# A helical minibinder against a Cro/CI family transcriptional regulator

The surface covered by the binder was a patch of helices and loops where hydrophobic side chains sat among polar and positively charged ones. It belonged to a Cro/CI family transcriptional regulator, and the starting binder was 93 residues long.

The target sequence: MRNNLKYYRELRGLTTRELAKRSRVSQAHIVFIEQEKRAPTIPIARRIAKALDCELDEIFPEEYEHLKI

The starting binder: SNEEEYSEEEEEEVRKILKIAIEKYLKTGNMEPIVSKVNELGKKYGAFVVIKVLAEILPRAKDEEMERVDRLSMKLEEELGDDRFEDVLKELQ

Structure prediction before any mutation:
């Protein structure tokens, strides 16, 4: 699953460790998502988006756009 | 480098052991056995191959198991060292 997580994390000037702290998602989990090895669940994706001050569909356009209802 | 081109036999042994230990952890929630095994394998085979195998297995867990994966990952980051863990995860392509 393609995503823009790394792009927005770097735009905010955050390391994966810093994003992990802010989102309460493990650093490994964030790396797995950035490497496209795993799609996050909706709760995880929302925590990441909140931590980055981004919309969910900015980071995950292909997977979650239809869930914005 | 030798750290990135470790023995295939060593990797397969680590994979066999960790698959069993992770499966038991995901089913029971009991973290001590898997943490102990990761430390043991890290001392025996080095941290790189252990983290590589973890990065192969953990992302494939079921959605309902990912909370346990996160808890384990955070603990293992402490056990294996933050710098080493992150460096290896990022070099796996």
């Amino acid at each position: 699953m393609r995503n823009n997580l790394k792009y927005y994390r770097e735009l905010r000037g955050l390391t994966t460790r810093e994003l992990a702290k802010r989102s309460r998602v493990s650093q490994a989990h964030i790396v797995f998502i950035e490497q496209e090895k795993r799609a996050p669940t909706i709760p995880i994706a929302r925590r990441i988006a909140k931590a980055l001050d981004c919309e969910l569909d900015e980071i995950f356009p292909e997977e979650y756009e239809h869930l914005k209802i | 480098s030798n750290e990135e081109e470790y023995s295939e036999e060593e990797e397969e042994e680590v994979r066999k052991i960790l698959k069993i230990a992770i499966e038991k952890y995901l089913k029971t929630g009991n973290m001590e056995p898997i943490v102990s095994k990761v430390n043991e394998l890290g001392k025996k085979y080095g941290a790189f191959v252990v983290i590589k195998v973890l990065a192969e297995i953990l992302p494939r867990a079921k959605d309902e198991e990912m909370e346990r994966v996160d808890r384990l990952s955070m603990k293992l980051e402490e056990e294996l060292g933050d710098d080493r863990f992150e460096d290896v995860l990022k070099e796996l392509q």

Every structure and outcome here was computed rather than measured, so real binding may differ.

At the outset, the binder's helix 3 rested on target Phe32, helix 4 ran past Ser26 and His29, and helix 5 reached Arg17, Gln27 and Val31. Each round mutated the current lead, initially this starting binder.

## Round 1: Pro59Val + Leu92His

The binder bearing Pro59Val + Leu92His was predicted to engage the target about as tightly as the current lead. Like proline, Val59 lay against target Phe32 and hydrogen-bonded through its backbone to Arg38, though it touched Arg38 in place of Lys37. Position 92 remained marginal. Neither mutation was kept.

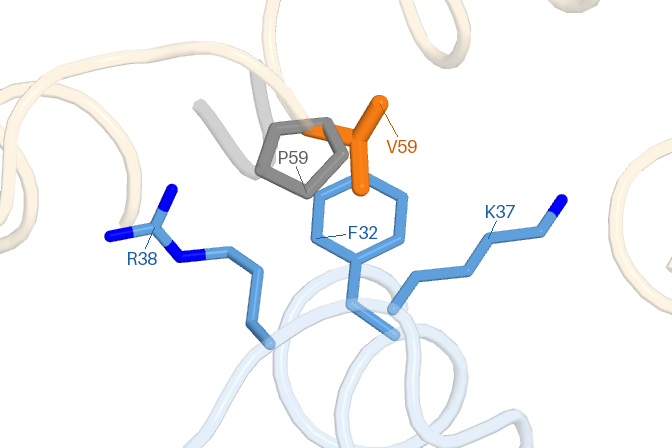
Pro59Val near target Phe32, Lys37 and Arg38, with the old side chain gray, the new one orange and target residues blue. The close-ups each come from a single predicted structure, whose polar contacts are dashed; the description keeps to bonds found in a majority of the models.

## Round 2: Glu77Ala + Glu86Trp + Leu89Ser

What Glu77Ala + Glu86Trp + Leu89Ser did to predicted binding was weaken it greatly, leaving no reliable pose. Glu77 had hydrogen-bonded to the target backbone at Gln27 and Ala28, Glu86 to Thr16 and Gln27, while Leu89 had covered Ala28 and Val31. Losing polar and hydrophobic contacts together was probably too much.

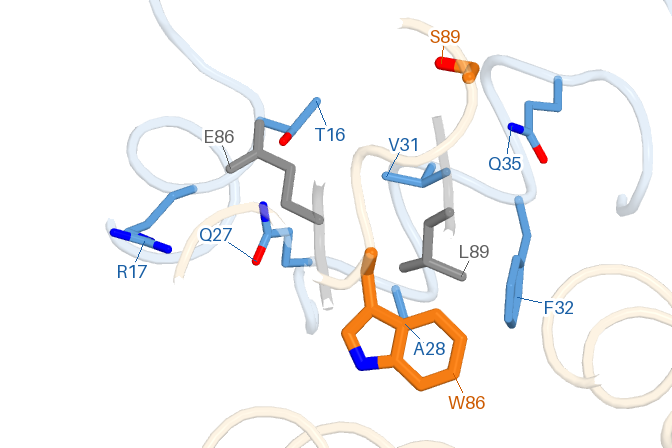
Glu86Trp and Leu89Ser near target Thr16, Gln27, Ala28 and Val31.

## Round 3: Asp63Phe + Glu77Ile

Asp63Phe + Glu77Ile in the binder left modelled binding about as it was. Phe63 stayed against target Thr41 but gave up the Arg38 salt bridge, and Ile77 replaced hydrogen bonds with packing on Gln27 and Ala28. The binder shifted, perhaps compensating with new contacts to target Phe32. The current lead stayed.

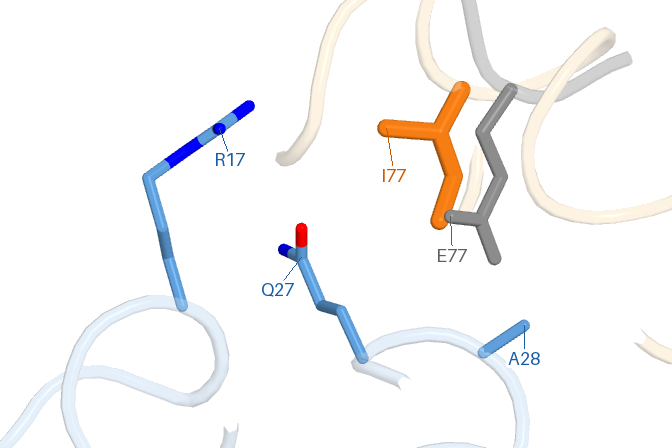
Glu77Ile near target Arg17, Gln27 and Ala28, with the old binder laid onto the new pose.

## Round 4: Pro59Gln + Arg60Lys

When Pro59Gln + Arg60Lys was introduced, the predicted complex was tighter. Gln59, in helix 3, preserved proline's contacts and added a hydrogen bond to the backbone of target Lys37, something proline cannot donate. Position 60 only grazed target Arg38 either way, so glutamine was the likelier contributor. This became the current lead.

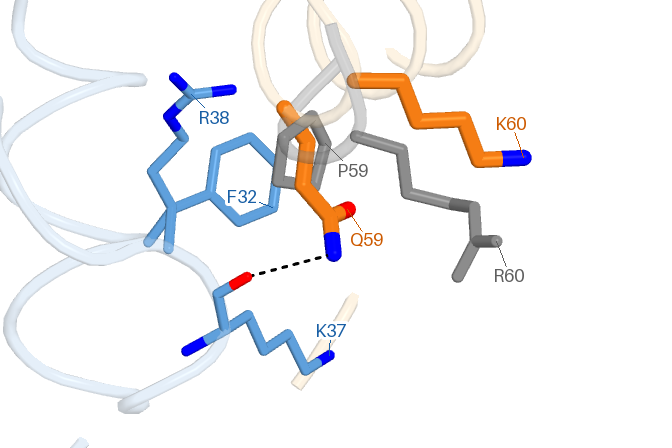
Pro59Gln and Arg60Lys near target Phe32, Lys37 and Arg38.

## Round 5: Ala55Asp + Glu67Thr

Ala55Asp + Glu67Thr, compared with the current lead, produced far looser predicted binding and no dependable pose. Ala55 had touched target Phe32, an unfavorable neighbor for a carboxylate, and threonine could not replace Glu67's salt bridge to target Arg47. Either could have been responsible.

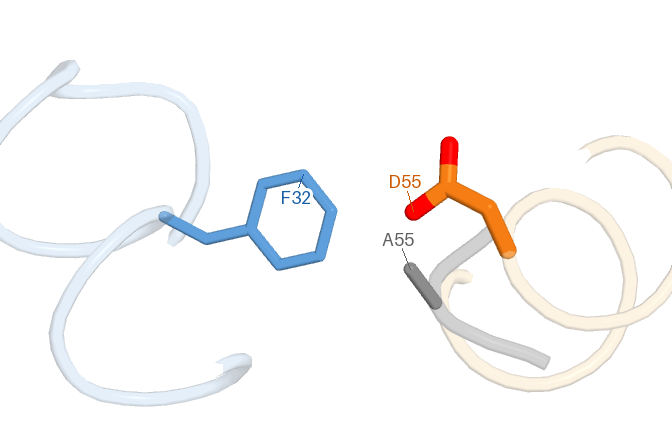
Ala55Asp beside target Phe32, with the variant laid onto the earlier pose.

## Round 6: Ala55Leu + Gln59Phe + Asp82Leu

The binder bearing Ala55Leu + Gln59Phe + Asp82Leu was expected to engage the target more tightly than the current lead. Leu55 reached target Ala28 as well as Phe32. Phe59 gave up Lys37 but spread across Ala28, His29 and Phe32. In helix 5, Leu82 traded a salt bridge to target Lys21 and a hydrogen bond to Gln27 for packing on Gln27, still touching Arg17. Burying more nonpolar surface plausibly helped, and all three were carried forward.

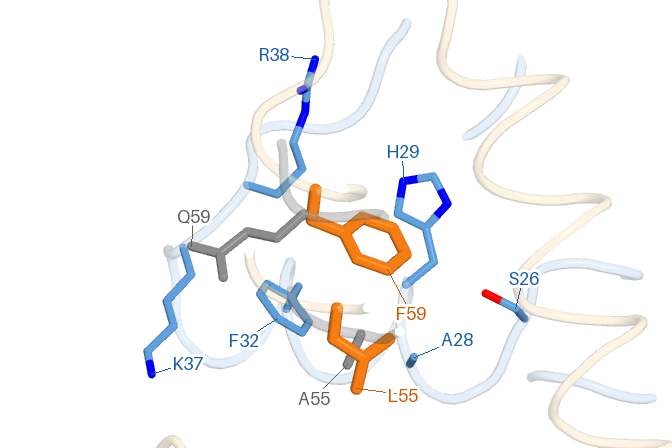
Gln59Phe and Ala55Leu near target Ala28, His29 and Phe32.

## Round 7: Asp63Asn + Glu67Arg + Glu86Asp

What Asp63Asn + Glu67Arg + Glu86Asp did to computed binding was weaken it. Asn63 reduced the salt bridge with target Arg38 to a hydrogen bond, and Arg67 lost target Arg47, whose charge it now shared. The shorter Asp86 still paired with target Arg17 but no longer reached Gln27. The set was dropped.

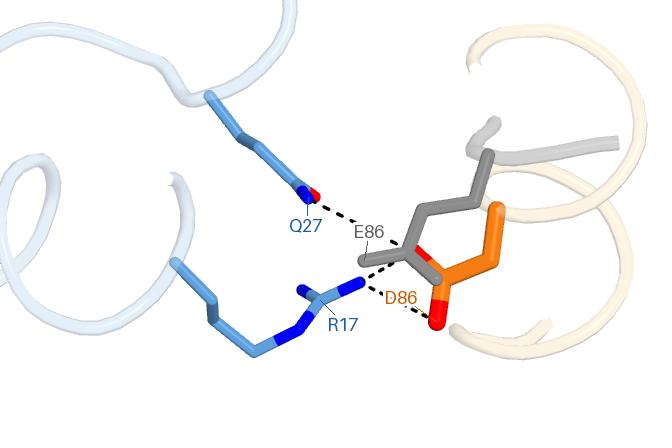
Glu86Asp near target Arg17 and Gln27.

## Round 8: Met66Leu + Asp70Glu

Met66Leu + Asp70Glu in helix 4 sharply weakened predicted binding. Leu66 kept target Arg38 but lost His29 and Thr41. Glu70 preserved the hydrogen bonds to target Ser26 and His29, yet binder Glu67 lost its salt bridge and Glu77 part of its hold. The longer acid or the branched leucine may have unsettled the helix's fit.

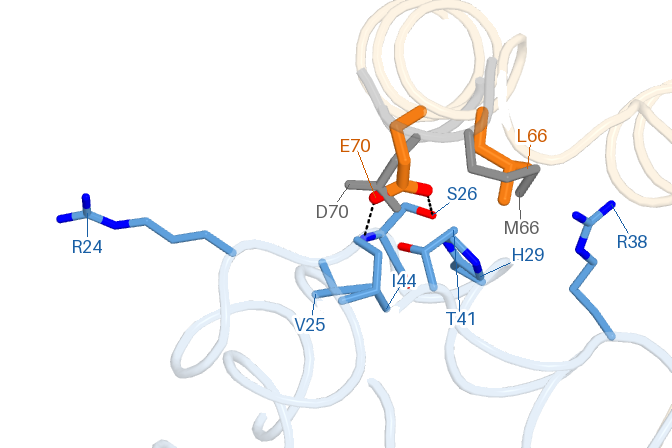
Asp70Glu and Met66Leu near target Ser26, His29, Arg38 and Thr41.

## Round 9: Asp63Asn + Arg71Glu

When Asp63Asn + Arg71Glu was introduced, the modelled complex was essentially no different, and the current lead stayed. Asn63 again hydrogen-bonded to target Arg38 and touched Thr41, while position 71 had no lasting contact before or after. This suggested that round 7's loss came mainly from positions 67 or 86.

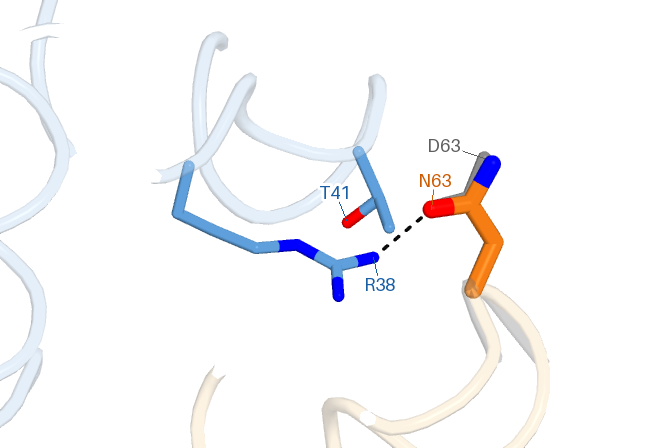
Asp63Asn near target Arg38 and Thr41.

## Round 10: Asn39Lys + Asp63Asn

Asn39Lys + Asp63Asn, compared with the current lead, produced roughly equivalent predicted binding. Binder position 39, in helix 2, made no stable contact either way. A neutral hydrogen bond to target Arg38 again seemed an adequate substitute for the salt bridge. Neither mutation was kept.

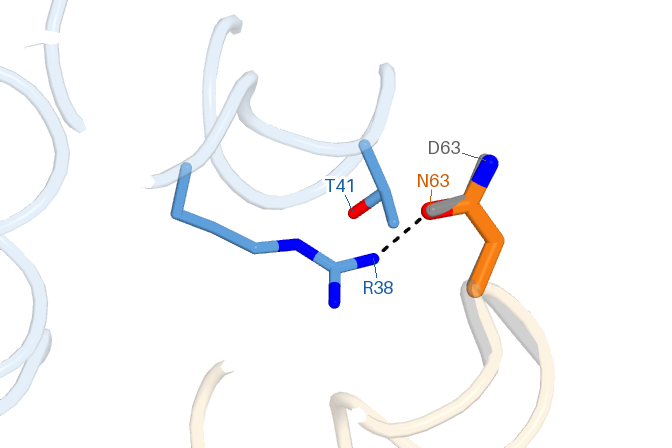
Asp63Asn beside target Arg38 and Thr41.

## Round 11: Leu55Lys + Met66Gln + Asp70Glu

The binder bearing Leu55Lys + Met66Gln + Asp70Glu was predicted to engage the target far less tightly than the current lead, with no trustworthy pose. Lysine put a charge where leucine had covered target Ala28 and Phe32, and glutamine brought polarity where methionine had lain across His29, Arg38 and Thr41. Position 70 was lengthened too, so the causes could not be separated.

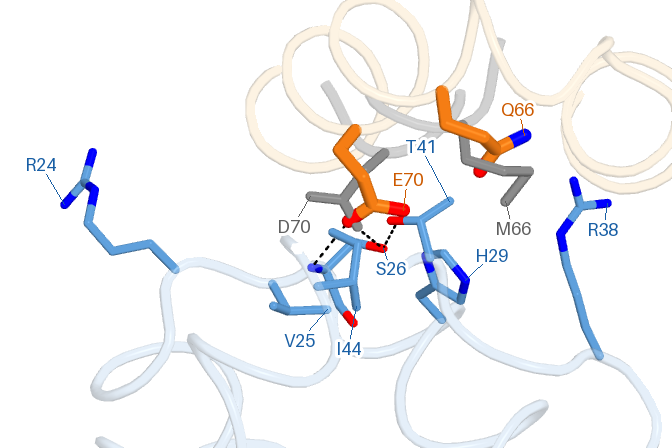
Asp70Glu and Met66Gln near target Ser26, His29, Arg38 and Thr41.

## Round 12: Lys60Gln + Leu92His + Gln93Leu

What Lys60Gln + Leu92His + Gln93Leu did to expected binding was leave it largely unchanged. His92 lost leucine's packing on target Phe32 and its backbone hydrogen bond to Lys37, but the terminal Leu93 picked up both, apparently standing in for its neighbor. Position 60 remained peripheral, and the current lead stayed.

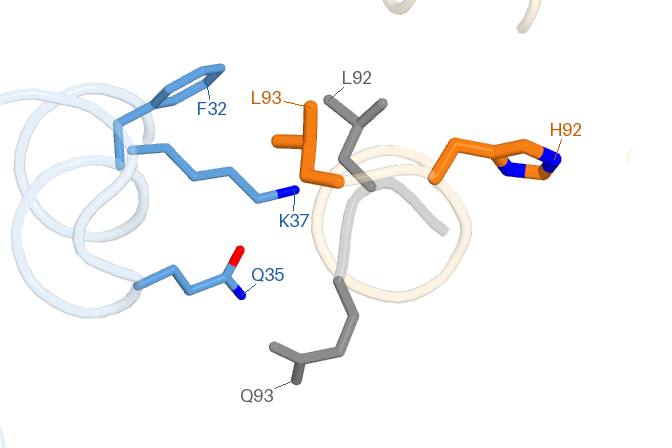
Gln93Leu and Leu92His near target Phe32, Gln35 and Lys37.

## Round 13: Lys60Ser + Ser73Leu + Leu89Phe

Lys60Ser + Ser73Leu + Leu89Phe in the binder strengthened predicted binding. Ser73 had only brushed target Ser26, whereas Leu73 settled against Ala28. Phe89 kept target Ala28 and Val31 while exchanging Phe32 for Gln27, and Ser60 stayed marginal. Alanine's small side chain probably left room for larger hydrophobic partners. This became the current lead.

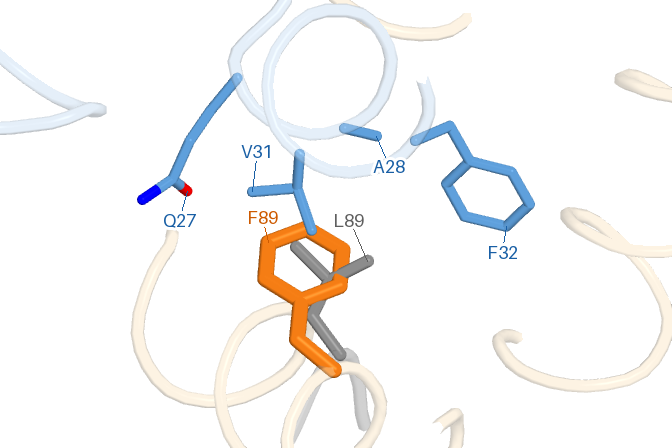
Leu89Phe near target Gln27, Ala28, Val31 and Phe32.

## Round 14: Leu55Phe + Phe59Val + Asp70Ala

When Leu55Phe + Phe59Val + Asp70Ala was introduced, the computed complex was much weaker, and its pose uncertain. Alanine could not make Asp70's side-chain hydrogen bonds to target Ser26 and His29. Valine offered less surface than Phe59 had spread over target Ala28, His29, Phe32 and Arg38, and Phe55 may have crowded Phe32.

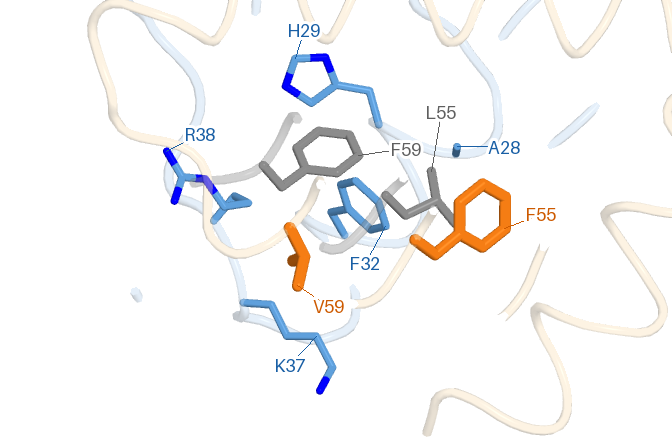
Phe59Val and Leu55Phe near target Ala28, His29 and Phe32.

## Round 15: Phe59Val + Asp63Glu + Glu67Tyr

Phe59Val + Asp63Glu + Glu67Tyr, compared with the current lead, produced looser predicted binding. Val59 still touched target Phe32 but no longer Ala28 or His29. Glu63 merely skimmed target Arg38 and Thr41, and Tyr67 lost Arg47. Reduced packing and two missing salt bridges may all have contributed.

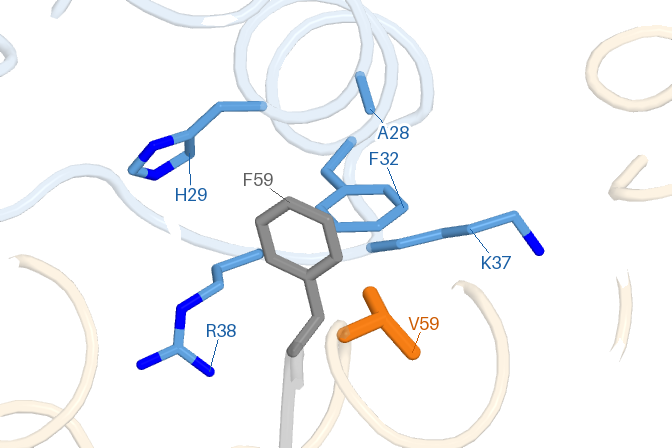
Phe59Val near target Ala28, His29, Phe32 and Lys37.

## Round 16: Leu73Arg + Leu92Lys

The binder bearing Leu73Arg + Leu92Lys was expected to engage the target much less tightly than the current lead, and no convincing pose emerged. The leucines had covered target Ala28 and Phe32. Their replacements brought positive charge to nonpolar spots on an already basic surface, probably a poor match.

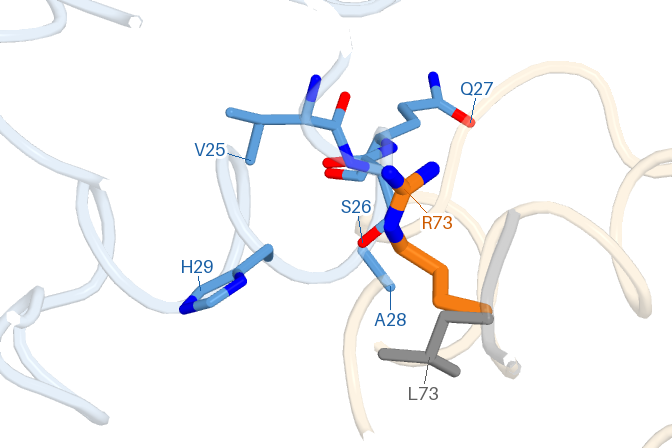
Leu73Arg near target Ser26, Ala28 and His29, with the variant laid onto the earlier pose.

## Round 17: Ser60Glu + Glu77Pro + Phe89Trp

What Ser60Glu + Glu77Pro + Phe89Trp did to modelled binding was weaken it severely. Trp89 touched the same target residues as phenylalanine, and Glu60 stayed peripheral. Pro77 lost the hydrogen bonds to the target backbone, and helix 5 lost contacts with target Arg17 and Gln27. Since isoleucine had been tolerated at 77, distortion of helix 4 by proline seemed likelier than the missing bonds alone.

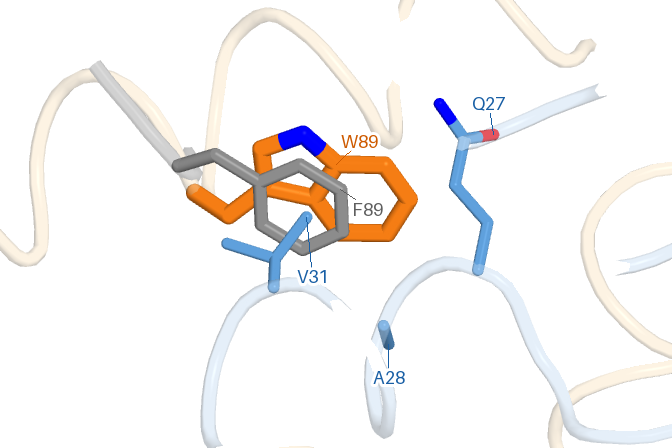
Phe89Trp near target Gln27, Ala28 and Val31.

## Round 18: Leu73Arg + Leu82Ile + Leu92Ala

Leu73Arg + Leu82Ile + Leu92Ala in the binder greatly weakened predicted binding and left no credible pose. Arginine again replaced the leucine on target Ala28, making it a shared suspect with round 16. However, Ala92 also shortened the side chain on target Phe32, and Ile82 reshaped the one on Arg17 and Gln27.

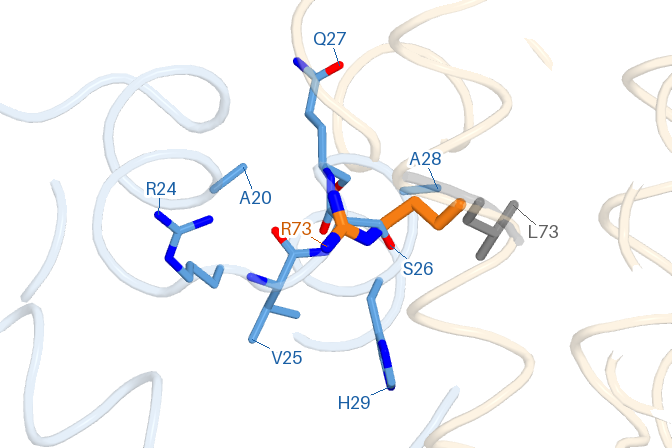
Leu73Arg near target Ser26, Gln27 and Ala28, with the variant laid onto the earlier pose.

## The final design

The best design came from round 13 and carried Ala55Leu + Pro59Phe + Arg60Ser + Ser73Leu + Asp82Leu + Leu89Phe. It was predicted to bind far better than the start, with a confidently modelled interface.

Its sequence: SNEEEYSEEEEEEVRKILKIAIEKYLKTGNMEPIVSKVNELGKKYGAFVVIKVLLEILFSAKDEEMERVDRLLMKLEEELGLDRFEDVFKELQ

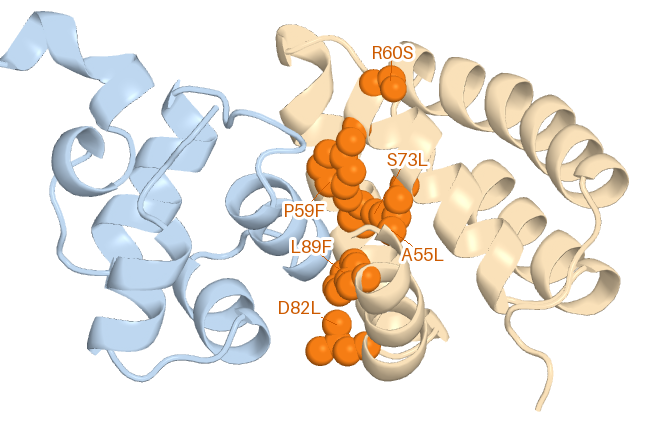
The final complex, with the target pale blue, the binder pale orange and side chains that differ from the start as orange spheres.

## What this target wanted from a binder

The predictions favored hydrophobic cover over target Ala28, Val31 and Phe32, supplied by binder Leu55, Phe59, Leu73, Phe89 and Leu92, with Leu82 and Met66 packing on either side. Around that core they favored acids: binder Asp70 at target Ser26 and His29, Glu67 at Arg47, Glu77 at the backbone of Gln27 and Ala28, and Asp83 and Glu86 at Arg17. Binder position 63 tolerated a neutral hydrogen-bonding residue, and position 60 appeared to matter little.

They disfavored designs with charge at binder positions 55 or 73, proline at 77, or replacements for Met66, Glu67 or Asp70. Because mutations always came in groups, these preferences remained inferences about the individual positions.